# A minibinder for an ABC transporter inner-membrane component

Target, an ABC transporter inner-membrane component: MNDFFLYLPDFARALGVTLGISMSAALIGAGAGFMLQALCRHHSWLYWPWRTYVWIIRGTPYLAQLAVFYFGLPAIGVTLTAVEATVLSLAIYSSAYFGEIFRTAWKSIGQGQLEAAQVHDISAWKSFWHIQTPQALRFSLPLLGNQFILTIKESAVASIITVPELTMTTGQIVANTYTYIVPYTLLILSYWLLAQGISVSVRLLSRQAVEG

Starting binder: MELVGIEIDDDGKITFYYEYHDDDDDDDSYTVVVEMDYDTDDDDDHRKVKMTITYYINDGDYIITIEFDAIIDDDGRVIESEIEIEFEVDDHHN

Backbone model:
Amino acid sequence: MNDFFLYLPDFARALGVTLGISMSAALIGAGAGFMLQALCRHHSWLYWPWRTYVWIIRGTPYLAQLAVFYFGLPAIGVTLTAVEATVLSLAIYSSAYFGEIFRTAWKSIGQGQLEAAQVHDISAWKSFWHIQTPQALRFSLPLLGNQFILTIKESAVASIITVPELTMTTGQIVANTYTYIVPYTLLILSYWLLAQGISVSVRLLSRQAVEG
Amino acid sequence: MELVGIEIDDDGKITFYYEYHDDDDDDDSYTVVVEMDYDTDDDDDHRKVKMTITYYINDGDYIITIEFDAIIDDDGRVIESEIEIEFEVDDHHN
């Protein structure tokens, strides 16, 4: 009857938590992925450590990686709250995926553009920051947006260690009320709204990148 | 890696089933099972949790099990953790 409006405050708070942890993790992960790939592009021997890193991250479930951070790190004296463990593990997890997006983007820069920079006596440092990176970022925007959405979806796993995000909030309401349709409808709409927000942001940034 | 199933038993134990598939070759697949069990006893300030991660490699010929036994305080911090790793070789071959 009015159950829809009864749960809205709970979902609004949970949406804030989901956005906070996923935004923090994705920004840190994208920054880390970008920096690691910038290093790999300038030091070819770093390619193999990078490939090993990506292989490990992609070959294990995120839930297992979260478990290592939350339950495993106390063995060496590092104790994290559930939120801290989630942001850190998700940032590391996403850095492999963001890093691959950047690597592919920089690899796609045409050889002729690099040779033109050399003919004009442009240093490798200036070429990287002023020629290659802007093109790579422009090329990557849709892929980065999609990865951000996937990072938001992965954050739902934090409900397993009782972070009060969207999925945990839904489960608590279902457990307390034994109603299913309204809570799950609100859950789906909440994730849909987050995904739409990311898609709009990517579209706006893409227009700015093209127009200058 | 794909999540292919979730089970929740009557005691609240949650089991996640993951499969890894090579894009071009089905022979290189393996399975990861993650089990999580919270102790719901309300006698003290602490919660006990057991989490088990099991890899089934080569159709179960090689099994790797990682088990976490942890105690969590009211703030959500792990105050005690024990890690156990077991490797098994199953002689049943396909």
């Amino acid at each position: 009857m009015n159950d829809f409006f009864l749960y809205l405050p709970d979902f609004a708070r949970a949406l804030g938590v989901t956005l906070g942890i996923s935004m923090s993790a994705a920004l840190i992960g994208a920054g880390a992925g970008f920096m690691l790939q910038a290093l790999c592009r300038h030091h070819s021997w770093l390619y193999w450590p990078w490939r090993t890193y990506v292989w490990i991250i992609r070959g294990t479930p995120y839930l297992a990686q979260l478990a290592v951070f939350y339950f495993g790190l106390p063995a060496i004296g590092v104790t994290l709250t559930a939120v801290e463990a989630t942001v850190l593990s998700l940032a590391i997890y996403s850095s492999a995926y963001f890093g691959e997006i950047f690597r592919t983007a920089w690899k796609s820069i045409g050889q002729g553009q690099l040779e033109a920079a050399q003919v004009h006596d442009i240093s490798a440092w200036k070429s990287f920051w002023h020629i290659q990176t802007p093109q790579a970022l422009r090329f990557s925007l849709p892929l980065l947006g999609n990865q951000f959405i996937l990072t938001i979806k992965e954050s739902a796993v934090a409900s397993i260690i009782t972070v009060p995000e969207l999925t945990m909030t839904t489960g608590q309401i279902v457990a307390n009320t034994y109603t299913y349709i309204v809570p799950y409808t609100l859950l789906i709409l909440s994730y849909w709204l987050l995904a739409q927000g990311i898609s709009v942001s990517v579209r706006l940034l893409s227009r700015q990148a093209v127009e200058g | 890696m794909e999540l292919v199933g979730i089970e929740i038993d009557d005691d609240g134990k949650i089991t996640f089933y993951y499969e890894y598939h090579d894009d071009d070759d089905d022979d290189d697949s393996y399975t990861v099972v993650v089990e999580m069990d919270y102790d719901t006893d309300d006698d003290d300030d602490h919660r006990k949790v057991k989490m088990t991660i099991t890899y089934y490699i080569n159709d179960g010929d090689y099994i790797i099990t990682i088990e976490f036994d942890a105690i969590i305080d009211d703030d959500g911090r792990v105050i005690e953790s024990e890690i156990e790793i077991e490797f098994e070789v199953d002689d049943h071959h396909n």

All structures and binding outcomes here are computational predictions, and none comes from an assay.

## Around the target's Gly59 and Phe71

The first design combined Tyr30Leu and Val78Lys. Binder Tyr30 had hydrogen-bonded to the backbone of target Gly59, while Val78 lay against target Tyr70, Phe71 and Pro74. Relative to the starting parent sequence, the pair was predicted to make a far poorer binder and was dropped. No reliable pose emerged. Leucine cannot supply that hydrogen bond, and lysine brings charge to a nonpolar patch, so either could have been responsible.

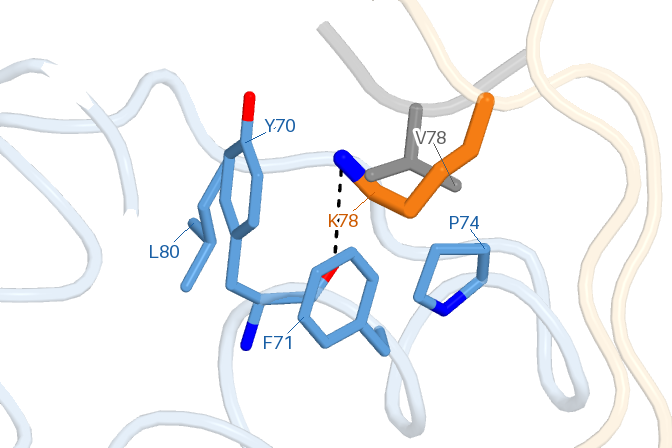
Val78Lys near target Tyr70, Phe71, Pro74 and Leu80, with the old side chain gray, the new one orange and target residues blue. These views use one predicted model apiece and draw its polar contacts as dashes; the description keeps to bonds found in a majority of the models.

Asp28Val and Arg77His altered two binder loops. Asp28 had no persistent target contact, and Arg77 rested on target Thr79 and Thr81. The model indicated improved binding, and this became the parent sequence. His77 retained only Thr81, Val28 made no stable contact, and binder Tyr20 now reached target Gly59. These small differences did not clearly explain the gain.

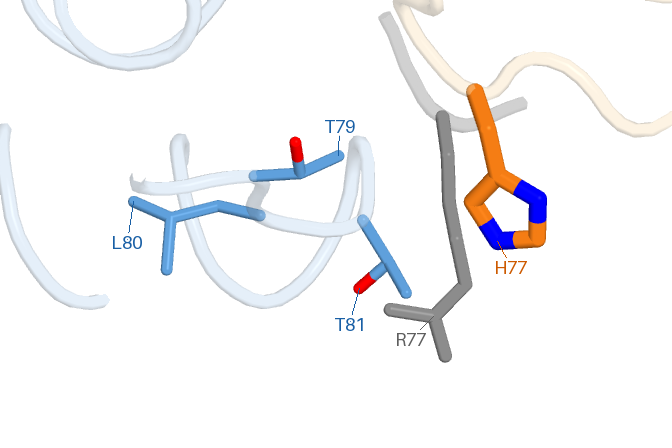
Arg77His beside target Thr79, Leu80 and Thr81.

Next came Ile72Leu with Ser81Leu. Binder Ile72 had grazed target Tyr70 and Phe71, while Ser81 hydrogen-bonded to the Phe71 backbone and touched Pro74. The prediction was a much worse binder, and neither substitution was kept. The complex could not be placed with confidence. Leucine at 81 adds bulk and removes a hydroxyl, a plausible cause, though Ile72Leu may have contributed.

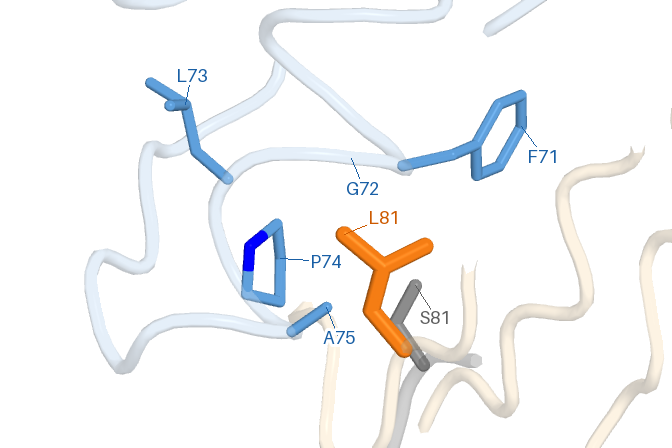
Ser81Leu overlaid on the earlier pose, with target Phe71 through Ala75.

Phe68Leu shrank a strand 5 side chain that contacted target Ala67, Val68, Phe71 and Gly72. Compared with the parent sequence, it was expected to make a better binder and was carried forward. Leu68 kept all but Gly72, and binder Ile72 settled against Phe71, although binder Phe16, Met36 and Met51 each gave up a contact. A smaller aliphatic group may have fitted this helix face more comfortably than a rigid ring.

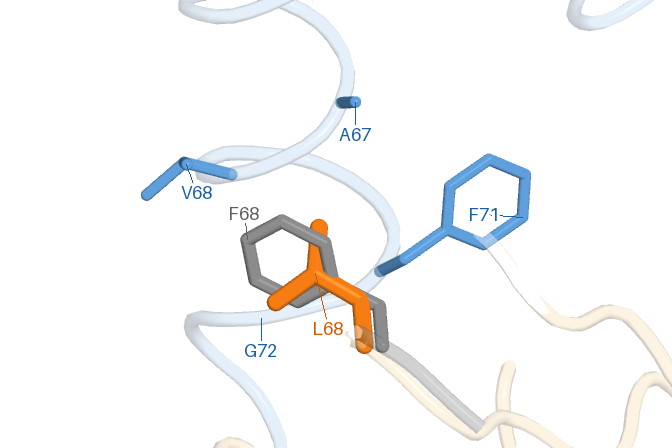
Phe68Leu against target Ala67, Val68, Phe71 and Gly72.

Tyr38Leu was paired with Val78Ala. Binder Tyr38 had hydrogen-bonded to the backbone of target Ile160, and Val78 covered Tyr70 and Pro74. The modelled result was impaired binding, so the parent sequence stood. Leu38 only brushed Ile160, Ala78 reached Pro74 alone, and binder Leu68 lost target Phe71. Thinner packing around the target's aromatic residues may have been the cost, but the substitutions were not separated.

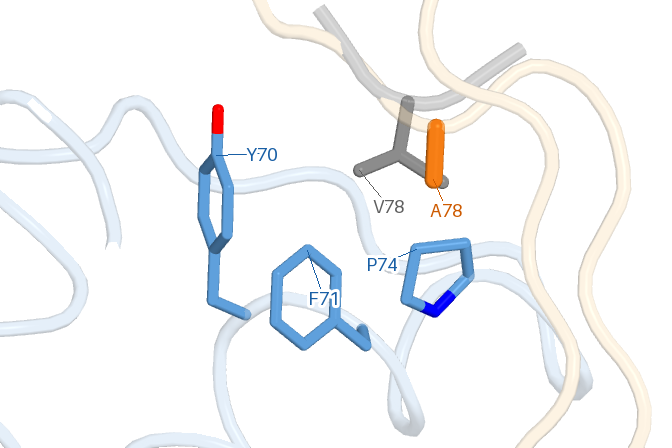
Val78Ala near target Tyr70, Phe71 and Pro74.

Asp11Asn changed a binder loop residue with no regular target partner, and Ser81Val replaced the serine that bonded to the target's Phe71 backbone and touched Pro74 and Ala75. This was probably a far worse binder, by the calculation, and was discarded. Asn11 remained unengaged. Val81 kept the packing without the hydrogen bond, the pose shifted, and binder Leu68 left target Ala67 and Val68. Together with the leucine variant, this suggested that the small hydroxyl helped hold the binder in register.

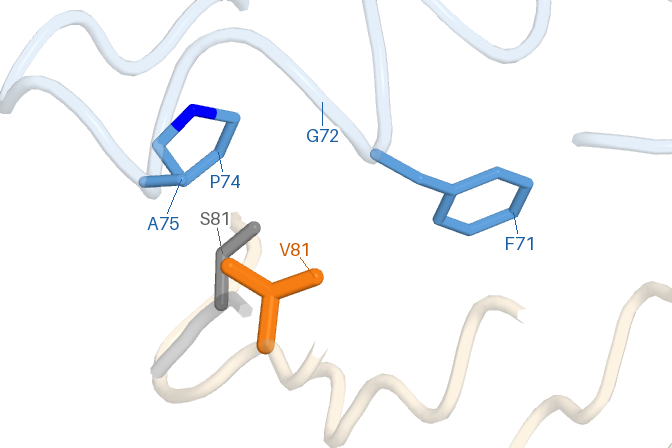
Ser81Val with target Phe71, Gly72, Pro74 and Ala75.

## The acidic loop and the target's Arg58–Leu63 stretch

Asp24Ser removed a charge from the binder's acidic loop, at a position with no consistent target contact. Against the parent sequence it was predicted to give an equivalent binder and was not adopted. Ser24 also found no partner, which probably accounted for the indifference.

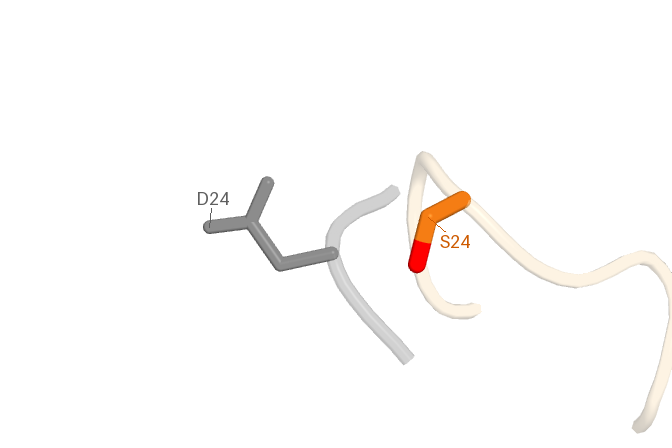
Asp24Ser, with the old binder overlaid on the new pose and no target residue near enough to draw.

In the design with Met1Ile and Val78Ile, binder Met1 had lain across target Gly59, Thr60 and Pro61, and Val78 across Tyr70 and Pro74. The computation pointed to weaker binding, and both were set aside. Ile1 preserved its packing and added a backbone hydrogen bond to target Arg58. Ile78 gained target Phe71 as binder Ile72 lost it. The contacts offered no clear explanation.

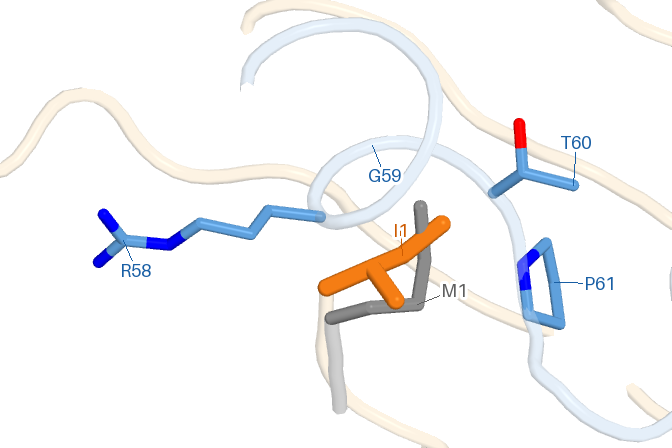
Met1Ile alongside target Arg58, Gly59, Thr60 and Pro61.

Tyr30Ser and Val34Thr both fell on strand 3, where Tyr30 packed and hydrogen-bonded at target Gly59, and Val34 touched Leu63. The design was predicted to be a much worse binder and went no further. Ser30 lost its hold on the target, and Thr34 scarcely met Leu63. Serine was presumably too short, while threonine put a hydroxyl beside a hydrocarbon side chain.

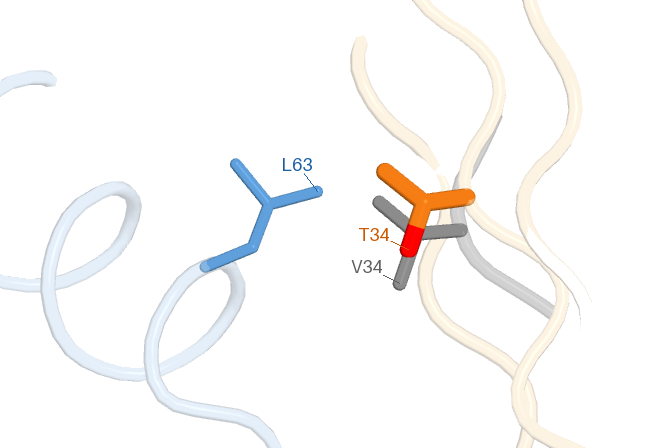
Val34Thr next to target Leu63.

Tyr18Phe and Tyr38Asp replaced two binder tyrosines, the first resting on target Pro61 and the second bonded to the Ile160 backbone. The pair was expected to bind about as well as the parent sequence, which was retained. Phe18 kept Pro61 and added Leu63, whereas Asp38 had no lasting contact. Both hydroxyls appeared dispensable, unless a gain at one site masked a loss at the other.

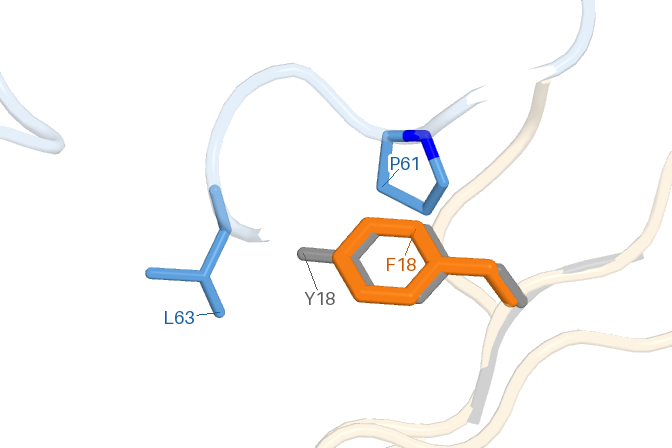
Tyr18Phe with target Pro61 and Leu63.

Tyr20Leu and Val34Asn changed the binder residues lying on target Gly59 and Leu63, respectively. The model gave strongly impaired binding, and the pair was rejected. Neither new side chain held a contact, and the pose moved, taking binder Tyr30 off Gly59 and Val32 off Pro61. New contacts with target Glu154 and Thr170 evidently did not compensate. As with threonine, polarity at 34 may have hurt, though it was never tried alone.

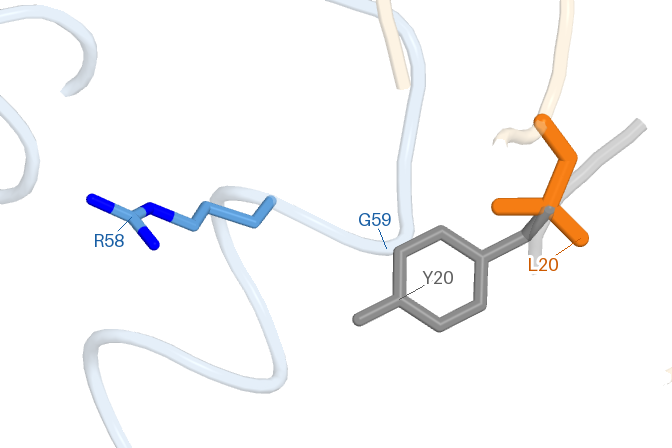
Tyr20Leu near target Arg58 and Gly59.

Tyr30Trp came with Tyr38Lys, altering the binder's hydrogen-bond donors to the backbones of target Gly59 and Ile160. The prediction was a better binder, and it became the parent sequence. Trp30 kept the bond and packing at Gly59 and extended onto target Trp55, while Lys38 made no steady contact. Binder Tyr20 gained target Arg58, and Asp22 formed a salt bridge with Arg51 and a hydrogen bond to Trp55. Binder Val34 lost Leu63, and Met51 and Leu68 lost Phe71. Unlike leucine or serine, an indole offers both a donor and a broad face, making it the likelier contributor, although it was not isolated.

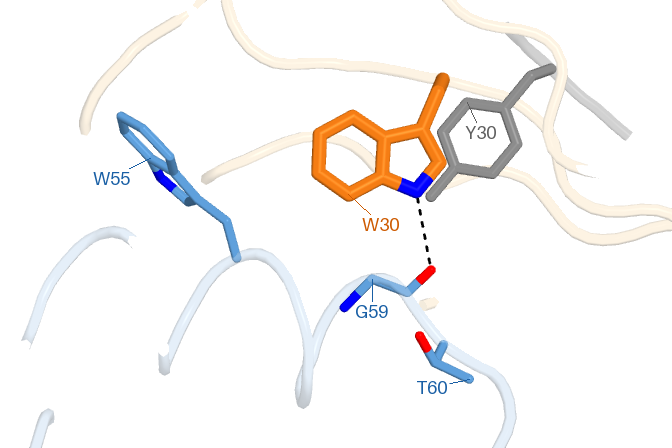
Tyr30Trp against target Trp55, Gly59 and Thr60.

Tyr55Phe removed the hydroxyl from a binder strand 4 residue that hydrogen-bonded to and packed against target Thr60. Relative to the parent sequence, it was predicted to bind far more poorly and was dropped. Phe55 lay on Pro61 instead, the pose shifted, and binder Tyr20 left target Arg58 and Gly59. Since only an oxygen had been removed, the hydrogen bond was probably an anchor.

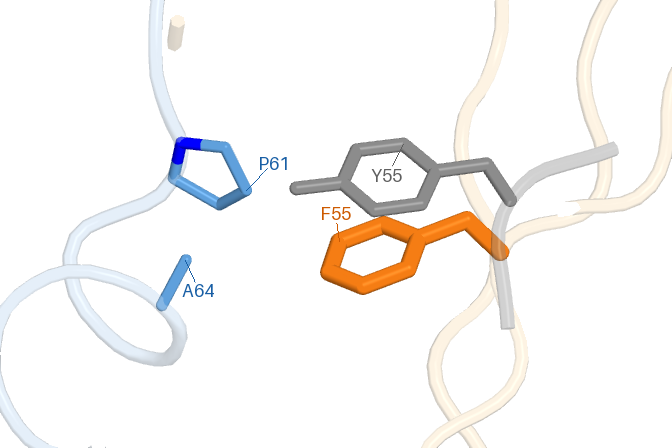
Tyr55Phe near target Pro61 and Ala64, with the old binder overlaid on the new pose.

Val32Ala trimmed a binder side chain that sat on target Pro61. Modelled binding was impaired, so valine stayed. Ala32 no longer held the proline, and although binder Val34 picked up that contact, a lone methyl group probably left the ring poorly covered.

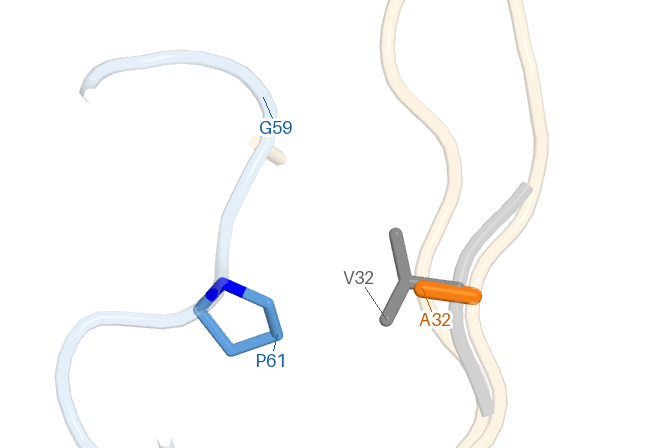
Val32Ala beside target Gly59 and Pro61.

## Along the target's Ala67–Ala75 surface

Tyr20Trp was combined with Leu68Arg. Binder Tyr20 had lain on target Arg58 and Gly59, and Leu68 on Ala67 and Val68. The calculation suggested a far worse binder, and the parent sequence was unchanged. No dependable pose was found. A long, charged arginine would suit that nonpolar surface badly, though the larger ring at 20 could also have interfered.

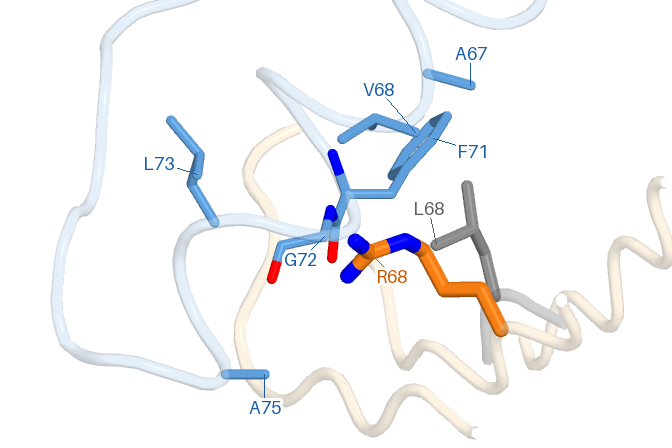
Leu68Arg overlaid on the earlier pose, with target Ala67, Val68, Phe71, Gly72, Leu73 and Ala75.

Glu82Asp shortened a binder strand 6 residue that only skimmed target Ala75. It was predicted to bind much like the parent sequence and was not kept. Asp82 made the same glancing contact with the same charge, so little had apparently changed.

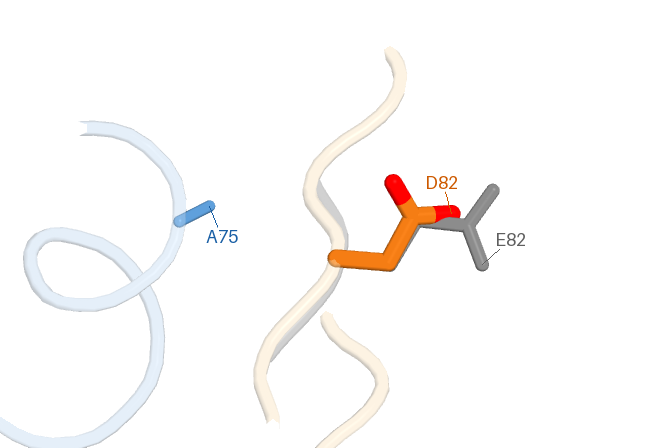
Glu82Asp near target Ala75.

## The interface as a whole

The best design carried Asp28Val, Tyr30Trp, Tyr38Lys, Phe68Leu and Arg77His. It was predicted to bind far better than the start, with a confidently modelled interface.

Final sequence: MELVGIEIDDDGKITFYYEYHDDDDDDVSWTVVVEMDKDTDDDDDHRKVKMTITYYINDGDYIITIELDAIIDDDGHVIESEIEIEFEVDDHHN

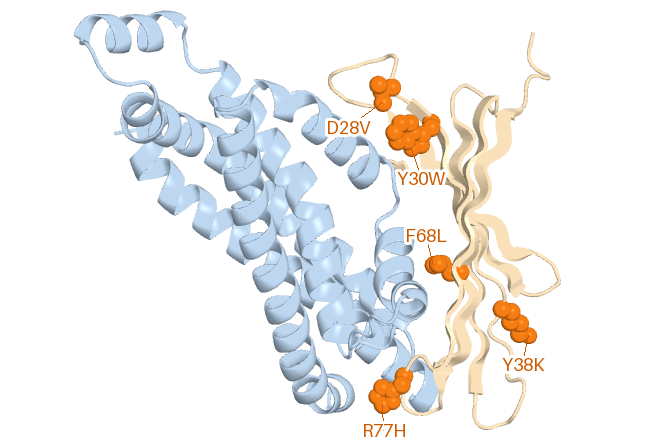
The final complex, with the target pale blue, the binder pale orange and side chains that differ from the start as orange spheres.

The predictions favored nonpolar packing held in place by a few hydrogen bonds. Around the target's Trp55–Pro61 stretch, the binder did best with an aromatic donor at 30, tyrosine at 55 for Thr60, and valine rather than alanine at 32 for Pro61. Along target Ala67–Ala75, leucine was preferred to phenylalanine at binder position 68, and serine at 81 supplied backbone hydrogen bonds. Binder Met1, Tyr20, Val34 and Val78 also seemed worth keeping, although they were only changed in pairs.

In the final model, binder Asp22, Asp23 and Asp24 formed salt bridges with target Arg51, Arg58 and Arg103, although Asp24 also lay near Glu100 and had been dispensable earlier. Binder positions 38 and 82 looked tolerant. The predictions argued against removing the hydroxyl at 55 and, less directly, against hydrophobic replacements at 81, polar residues at 34, and positive charge at 68 or 78.